Tutorial: Maturing a Nanobody Against the Abortive Infection Protein AbiGI

The target is the abortive infection protein AbiGI from Bacteria, and the sequence shown may be one domain of it.

Target sequence: MINIENIVDESGILLAKDAIEAGIPKHILYRYIKEKKFEKVAYGVYVSPETWEDDLYILSLRCPQGVYSHDEALYYHGLIDREPMQRTLTIYTGYGTSRLVADGIKVFTVKKDLMDIGKEYVKTCQGHEIPIYNLERTICDLMRSKSRFEIQDFQTALKTYVARKDKKLNKLMEYAQVFHVDKKIREYMEVML

Starting nanobody, the first working design: EVQLVESGGGLVQPGGSLRLSCTTSTSIALFSEMGWYRQAPGKQRELVASITDSGSTDYADSMKGRFTISRDNARNTVFLEMNNLTTEDTAVYYCNAWWLSPSGSFAQYWGQGTQVTVSS

A model of the two together, with the target as the first chain:
């Protein structure tokens, strides 16, 4: 008997590429998907109805061009206490975002050559890697989108950043120059400190 | 006032090594972060390496594996060890330091730079 259950991970996610790489014939793979009632959530990505979903990872597979940012990254880094109401991604300008927005995803855009600045991979609680912006890029994103945050959250994030032991000020100011927010960062830090 | 003094620059052949030093006029423990930048003629100043007061380091991708930053708190000195140098490493190297104070300073200090020239 073909051991397809070993291809499904602990989160109930089945990748067609993993099954093909393991030598499982296509007709057996798709029969298993149909009989076990897996939901197709993206091209080649199927999720079991009977397990806990890794929503952050599944969204990252649905939108591999996106990086978790803004409210998502602020909360992840502990810069704000408020959990985001919407999943939040940054994608390059010109990517068709209407489906994501219709699905309730908050989307920000930047030029394509700015997408990788401060991009890191972190593990979800279920062990999958997802792309998210690092601490310093998140501060730059906060400055670029200041009008979209309540003033108290903005101030809390900056004060928390300055107190962090893992902050990297040279990296922050290099990113800030690229995003044209270096003057703003200096001004706010001087007033708040 | 805060002064940063670089030393250890000079002329070296390709494949050679240099060790740069940056000595501060104040206790190095007062700075939240110190680092090395370089600027080649006609180019923008770029980060080479940095080190935080907790010892965490960061390197530009092109310097990984060749350059090592370290600090010696007893000597108030930050070092940059540069190995396997190429002509593309020719630049003025600047030490910098960040100081955050409870009284509201968010200050960056620079040294005057030390020339590194890699040529045969």

Every structure and every binding effect described here was computed; nothing was measured. Residues are numbered sequentially along each chain as shown, not by an antibody scheme.

1. The first mutant joined two neighbors in CDR1, S32V + E33W. Its predicted affinity probably stayed level with the working design, which was kept unchanged. In the working design, the binder's Glu33 lay against the target's Lys168, Leu169 and Asn170, and its side chain hydrogen-bonded to Asn170 and to the backbone of Leu169 and Asn170. Ser32 made only slight contact with Leu169. The mutant was modelled in a different pose, with Trp33 against the target's Pro25, His27 and Ile28 and Val32 against Arg31. Nonpolar contact there may have made up for the lost hydrogen bonds.

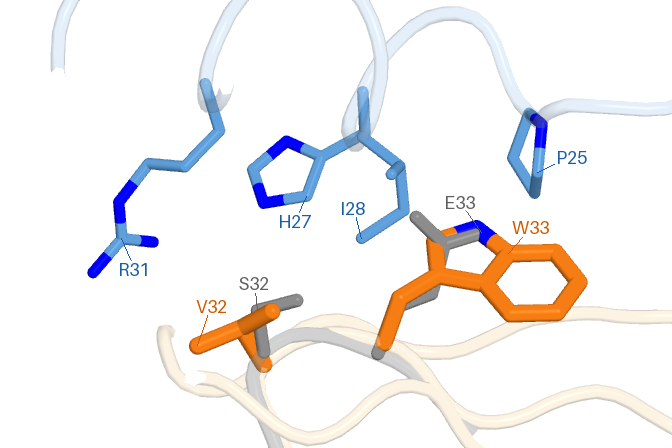
S32V + E33W, with the old side chains in gray, the new ones in orange and the target's Pro25, His27, Ile28 and Arg31 in blue. Each close-up shows one of several predicted models, with close polar atoms joined by dashes; the text counts only contacts that most of the models share.

2. The next mutant was S56N + W98A + S103I, with one mutation in CDR2 and two in CDR3; target binding, as predicted, greatly diminished. The working design stayed as it was. Its Trp98 lay against the target's Leu169 and Met173 and hydrogen-bonded to Asn170, while Ser56 and Ser103 only grazed Lys168 and Leu193. No reliable pose came out for the mutant, so its new contacts cannot be read. Alanine is too small to replace tryptophan's broad nonpolar surface and cannot form its side-chain hydrogen bond, which probably contributed, though three mutations changed together.

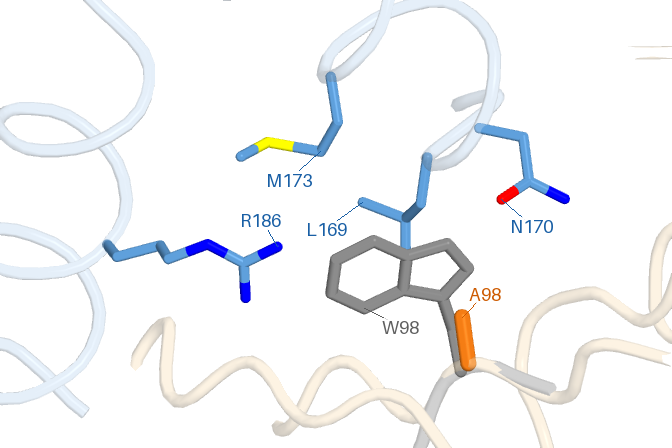
W98A, with the variant laid onto the earlier design's pose and the target's Leu169, Asn170, Met173 and Arg186 drawn.

3. Next came S54D + N96G + F106N, one mutation in CDR2 and two in CDR3. In the event of this change, affinity for the target was predicted to decrease greatly, and the mutant was dropped. In the working design, Phe106 sat against the target's Leu169, Arg186 and Met189, Asn96 hydrogen-bonded to Asn170, and Ser54 lightly met Lys165. The mutant had no dependable pose. A likely reason is that asparagine is a poor polar stand-in for phenylalanine beside leucine and methionine, while glycine has no side chain with which to keep the bond to Asn170.

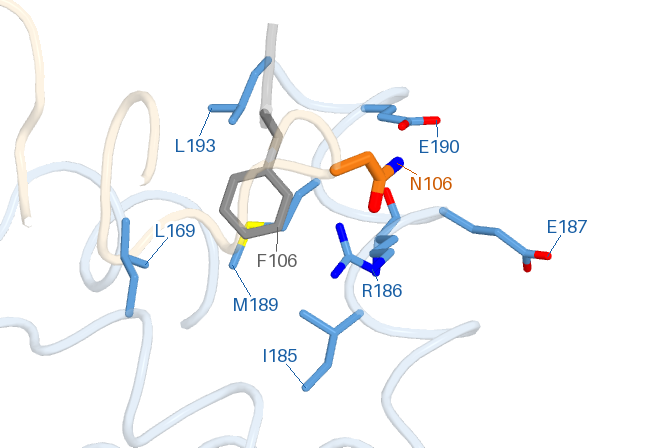
F106N, with the variant laid onto the earlier design's pose and target residues including Leu169, Arg186, Met189 and Leu193 drawn.

4. G35Y + D58E + W98K touched all three CDRs. Relative to the working design, it was predicted to make the nanobody a far poorer binder of the target, so nothing was carried forward. Beforehand, Asp58 in CDR2 formed a salt bridge with the target's Lys171, Trp98 held its place against Leu169, Met173 and Asn170, and Gly35 just reached Asn170. The mutant's pose could not be trusted. Lysine at 98 would bring positive charge to a surface already rich in lysine, a plausible source of trouble, but the bulky Tyr35 and the longer Glu58 may have mattered too.

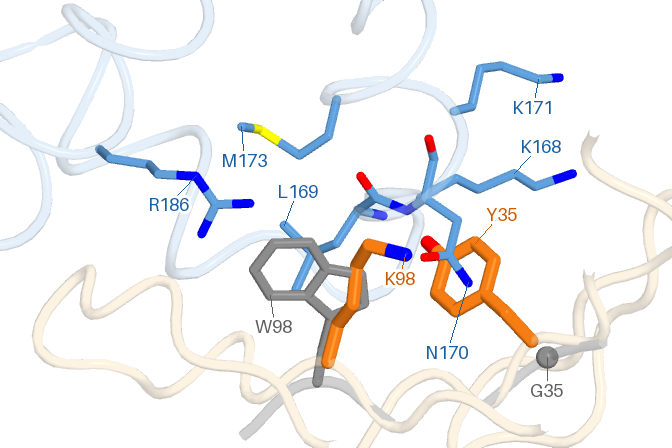
G35Y + W98K, with the variant laid onto the earlier design's pose and target residues including Leu169, Asn170, Lys171 and Met173 drawn.

5. The T52E + N96M mutant paired CDR2 with CDR3. Its affinity probably sank far below that of the working design, according to the prediction, and the mutant was set aside. Thr52 had made faint contact with the target's Lys167 and Lys168, and Asn96 had hydrogen-bonded to Asn170. By charge alone, glutamate near two lysines looks reasonable, yet the pair fared badly and gave no trustworthy pose. Methionine's side chain is nonpolar and cannot readily replace asparagine's hydrogen bond, which may be part of the answer; the two mutations were not separated.

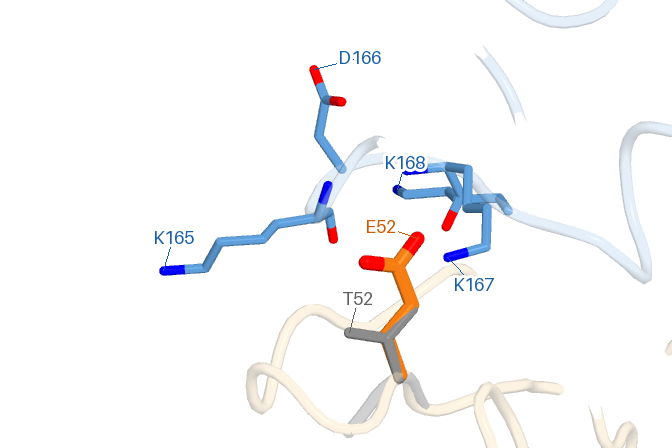
T52E, with the variant laid onto the earlier design's pose and the target's Lys165, Asp166, Lys167 and Lys168 drawn.

6. The following mutant was S32G + L100I + F106W, one mutation in CDR1 and two in CDR3; target binding was predicted to be greatly diminished. The working design again stood. Its Phe106 contacted the target's Leu169, Arg186 and Met189, while Leu100 touched Val162 and Lys167 only lightly and Ser32 did the same with Leu169. No firm pose was available for the mutant. Tryptophan keeps the aromatic character of phenylalanine but is larger, so crowding at 106 is a fair suspicion, not a demonstrated cause.

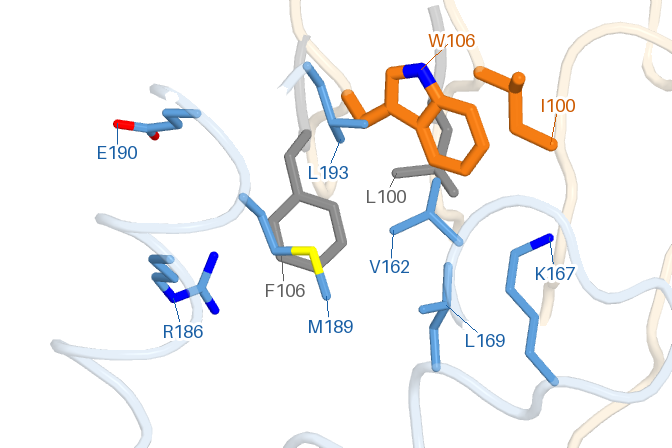
L100I + F106W, with the variant laid onto the earlier design's pose and target residues including Val162, Leu169, Arg186 and Met189 drawn.

7. D53S + S105G altered one residue in CDR2 and one in CDR3. In the event of this pair, affinity for the target was predicted to increase, and both mutations entered the working design. Neither Asp53 nor Ser105 had held a steady contact with the target. Afterward Ser53 still had none, and Gly105 lightly met Leu193. The clearer change was nearby, where the binder's Leu100 now lay against Leu193. That added nonpolar contact may account for some of the gain, but the contacts do not show how much either mutation contributed.

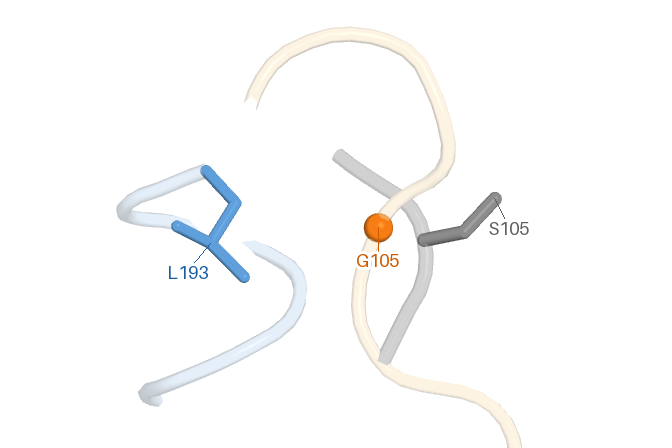
S105G, with the target's Leu193 drawn.

8. G35Q + F106M was built on the updated design. Relative to it, the mutant was predicted to be a far poorer binder of the target, and the working design did not change. Phe106 now contacted the target's Met173 as well as Leu169, Arg186 and Met189, and Gly35 came just within reach of Asn170. The mutant yielded no dependable pose. Methionine is nonpolar but lacks an aromatic ring, which suggests that greasiness alone may not suffice at 106. Glutamine, much bulkier than glycine at 35, could also have done harm.

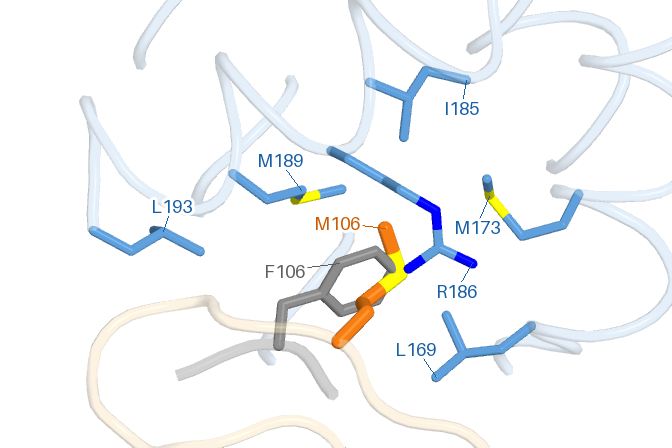
F106M, with target residues including Leu169, Met173, Arg186 and Met189 drawn.

9. The D58N + N96T + W98G mutant changed one residue in CDR2 and two in CDR3. Its affinity probably sank below that of the working design, by prediction, and the mutations were not kept. They replaced Asp58, with its salt bridge to the target's Lys171; Asn96, with its hydrogen bond to Asn170; and Trp98, with its contacts to Leu169, Met173 and Asn170. The mutant settled in a different pose in which none of the three new residues held the target steadily. Asparagine lacks aspartate's charge and glycine lacks any side chain, so losing these anchors is a reasonable explanation.

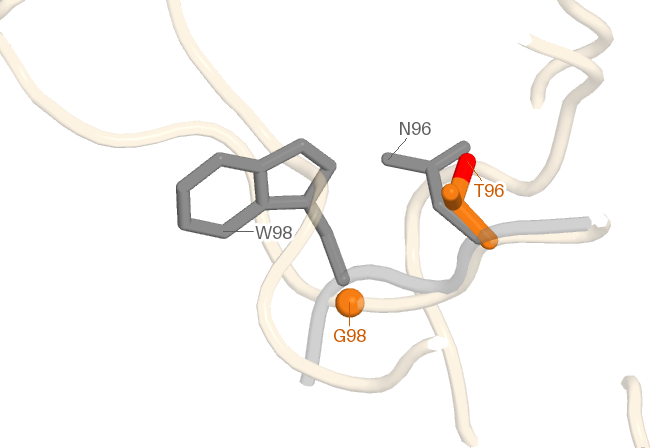
N96T + W98G, with the old binder laid onto the new pose and no target residue close enough to be drawn.

10. S32L + F106W joined CDR1 and CDR3; target binding was predicted to be greatly diminished, and the working design remained in place. Ser32 had lightly touched the target's Lys167 and Leu169, and Phe106 had kept its contacts with Leu169, Met173, Arg186 and Met189. No pose could be relied on for the mutant. As in the earlier mutant with Trp106, the larger aromatic side chain may have been too big for the space, but Leu32 also put a bulky nonpolar group where a small polar one had been.

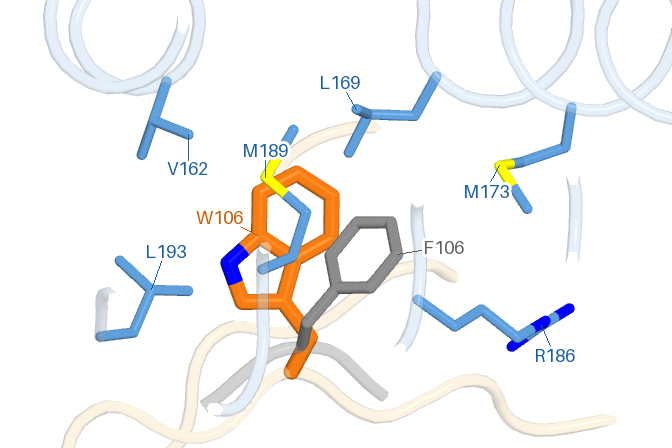
F106W, with the variant laid onto the earlier design's pose and target residues including Leu169, Met173, Arg186 and Met189 drawn.

11. S54Q + D58E + W98Q changed two residues in CDR2 and one in CDR3. In the event of these mutations, affinity for the target was predicted to decrease greatly, and none was adopted. The residues replaced were Ser54, which met the target's Lys165 lightly, Asp58, paired with Lys171, and Trp98, lodged against Leu169 and Met173 with a hydrogen bond to Asn170. The model offered no credible pose. Glutamine can hydrogen-bond but has none of tryptophan's aromatic surface, which probably counted against it, although the shares of the three mutations are unknown.

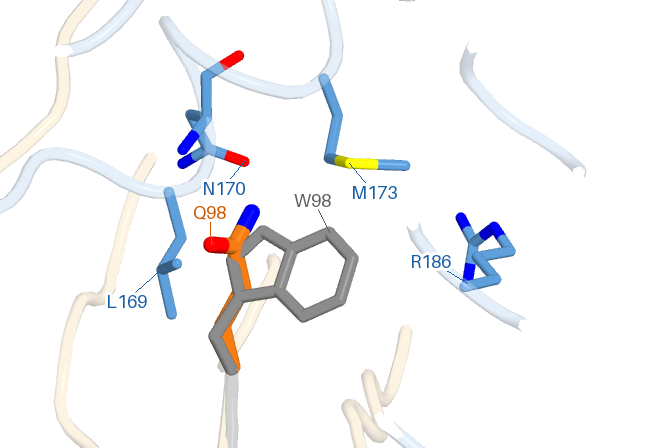
W98Q, with the variant laid onto the earlier design's pose and the target's Leu169, Asn170, Met173 and Arg186 drawn.

12. E33D + W99I + A107T combined a CDR1 mutation with two in CDR3. Relative to the working design, this mutant was predicted to be a far better binder of the target, and all three mutations were carried forward. Asp33 kept every listed contact of Glu33 with Lys168, Leu169 and Asn170. Positions 99 and 107 had no steady target contact before or after. Elsewhere, Trp98 also came to lie against Asn170, while Thr57 lost a backbone hydrogen bond to Lys168. These small shifts do not explain so large a gain, and the credit cannot be divided.

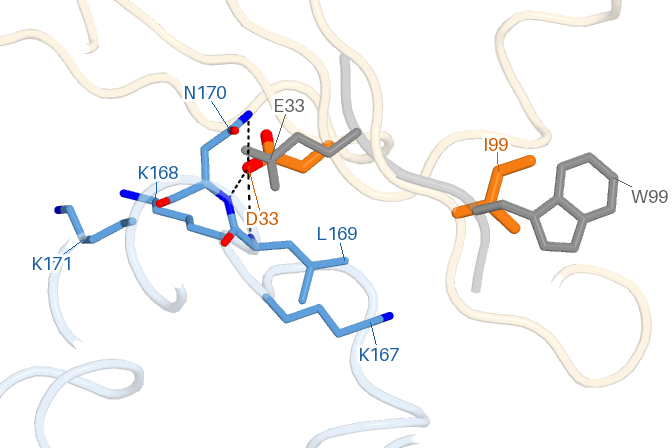
E33D + W99I, with the target's Lys167, Lys168, Leu169, Asn170 and Lys171 drawn.

13. The D33E + L100I mutant returned glutamate to position 33 and changed a CDR3 leucine. Its predicted affinity probably stayed level with the working design, which therefore kept Asp33 and Leu100. Glu33 reproduced Asp33's contacts, and Ile100 reproduced those of Leu100 with Val162, Lys167, Leu169 and Leu193. Around them, Trp98 lost contact with Asn170 and Arg186, and Phe106 exchanged Leu169 for Ile185, while Ser50 gained a hydrogen bond to Asn170. Both swaps preserve charge or nonpolar character, which fits the result.

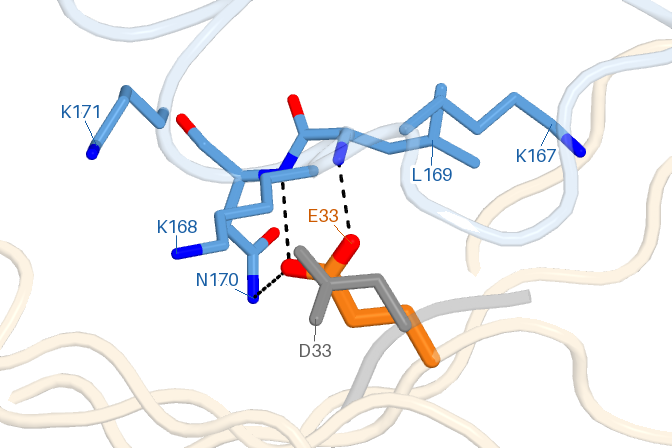
D33E, with the target's Lys167, Lys168, Leu169, Asn170 and Lys171 drawn.

14. The next mutant, N96L + G105H + F106I, lay wholly in CDR3; target binding was predicted to be greatly diminished, and the working design was retained. Leu96 lost the hydrogen bond to the target's Asn170. His105 lay against Glu190, but Ile106 kept only Met173 of the side-chain contacts Phe106 had made with Leu169, Met173, Arg186, Met189 and Glu190. Asp33 and Tyr37 also lost hydrogen bonds to Asn170. Isoleucine is nonpolar but smaller than phenylalanine and not aromatic, so it probably covered this surface less well.

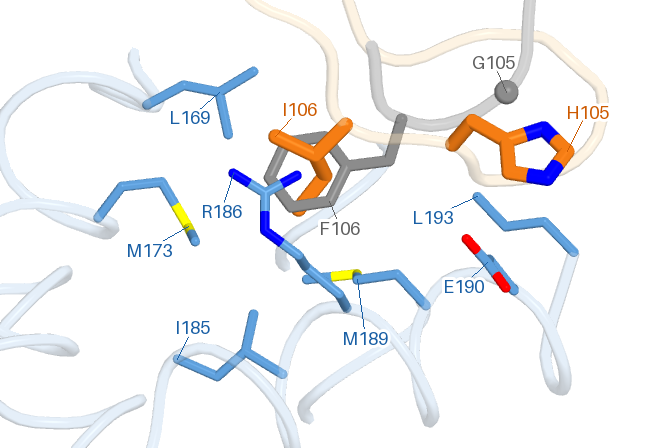
G105H + F106I, with target residues including Leu169, Met173, Arg186, Met189 and Glu190 drawn.

15. S32Y + D33S + S101V placed two mutations in CDR1 and one in CDR3. In the event of this trio, affinity for the target was predicted to decrease greatly, so it was discarded. Asp33's contacts with Lys168, Leu169 and Asn170 disappeared as the binder took a different pose. There Tyr32 lay against the target's His27, Ile28 and Arg31, Ser33 met His27, and Val101 touched nothing steadily. Serine is polar but uncharged and shorter than aspartate, so it may have been unable to hold the original site.

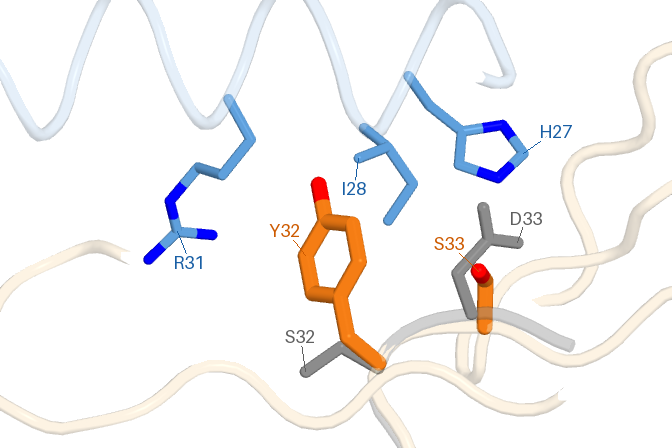
S32Y + D33S, with the old binder laid onto the new pose and the target's His27, Ile28 and Arg31 drawn.

16. D33Y + T52V + S53F changed one CDR1 residue and two in CDR2. Relative to the working design, the mutant was predicted to be a far poorer binder of the target, and it was not kept. Asp33 had been held by Lys168, Leu169 and Asn170, Thr52 had lain against Lys168, and Ser53 had come close to Lys165. The mutant's pose was too uncertain to interpret. Tyrosine lacks aspartate's negative charge and is much larger, a likely handicap beside Lys168, though Val52 and Phe53 also made the surface greasier.

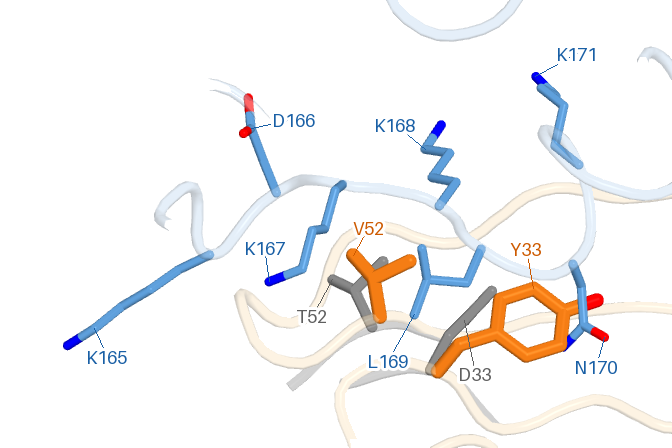
D33Y + T52V, with the variant laid onto the earlier design's pose and target residues including Lys165, Lys168, Leu169 and Asn170 drawn.

17. The S54I + T57S + D58E mutant lay entirely in CDR2. Its affinity probably sank far below that of the working design, as predicted, and the design was left unaltered. Ser54 had hydrogen-bonded to the backbone of the target's Lys165, and Asp58 had formed its salt bridge with Lys171. In the shifted pose, Ile54 and Ser57 had no steady contact, while Glu58 lay against Pro25 and Lys26 and bonded to the backbone of Lys26 and His27. Asp33 and Tyr37 lost their hydrogen bonds to Asn170. Glutamate has aspartate's charge but is longer, so length may matter here.

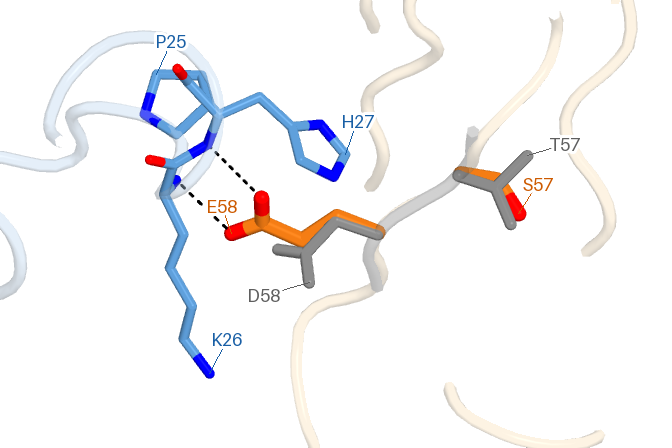
T57S + D58E, with the old binder laid onto the new pose and the target's Pro25, Lys26 and His27 drawn.

The best design overall was the one reached with E33D + W99I + A107T on top of D53S + S105G. It was predicted to bind far better than the starting nanobody, with moderate confidence in its modelled interface.

Final sequence: EVQLVESGGGLVQPGGSLRLSCTTSTSIALFSDMGWYRQAPGKQRELVASITSSGSTDYADSMKGRFTISRDNARNTVFLEMNNLTTEDTAVYYCNAWILSPSGGFTQYWGQGTQVTVSS

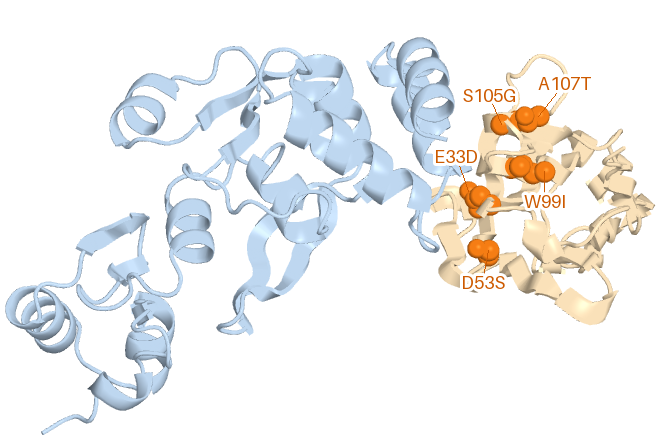
The whole final complex, with the target in pale blue, the binder in pale orange and the side chains that differ from the start as orange spheres.

What does this target want from a binder? The predictions favor a nanobody that centers on the target's Leu169 and Asn170 and reaches out to the surrounding lysines and the helix carrying Arg186 and Met189. At position 33, they favor a side chain with negative charge: aspartate and glutamate made the same contacts, whereas the mutants with serine or tyrosine fared far worse. Tryptophan there held level only in a different pose. At 58, aspartate suits Lys171; every mutant with glutamate or asparagine lost ground. Asparagine at 96 supplies a hydrogen bond to Asn170 that none of its replacements was seen to keep.

Two aromatic residues carry much of the nonpolar contact. Tryptophan is favored at 98, where alanine, glycine, lysine and glutamine all came with losses. Phenylalanine is favored at 106, where asparagine, methionine, isoleucine and even tryptophan did too. At 100, leucine works and isoleucine seems tolerable. Small polar residues look safest at 52 and 54, near Lys168 and Lys165. What to avoid, then, is trimming the aromatics, adding positive charge at 98, or lengthening Asp58. These lessons carry doubt, because every mutant combined several mutations, and the gains at 53, 99, 105 and 107 came in groups that the contacts do not fully explain.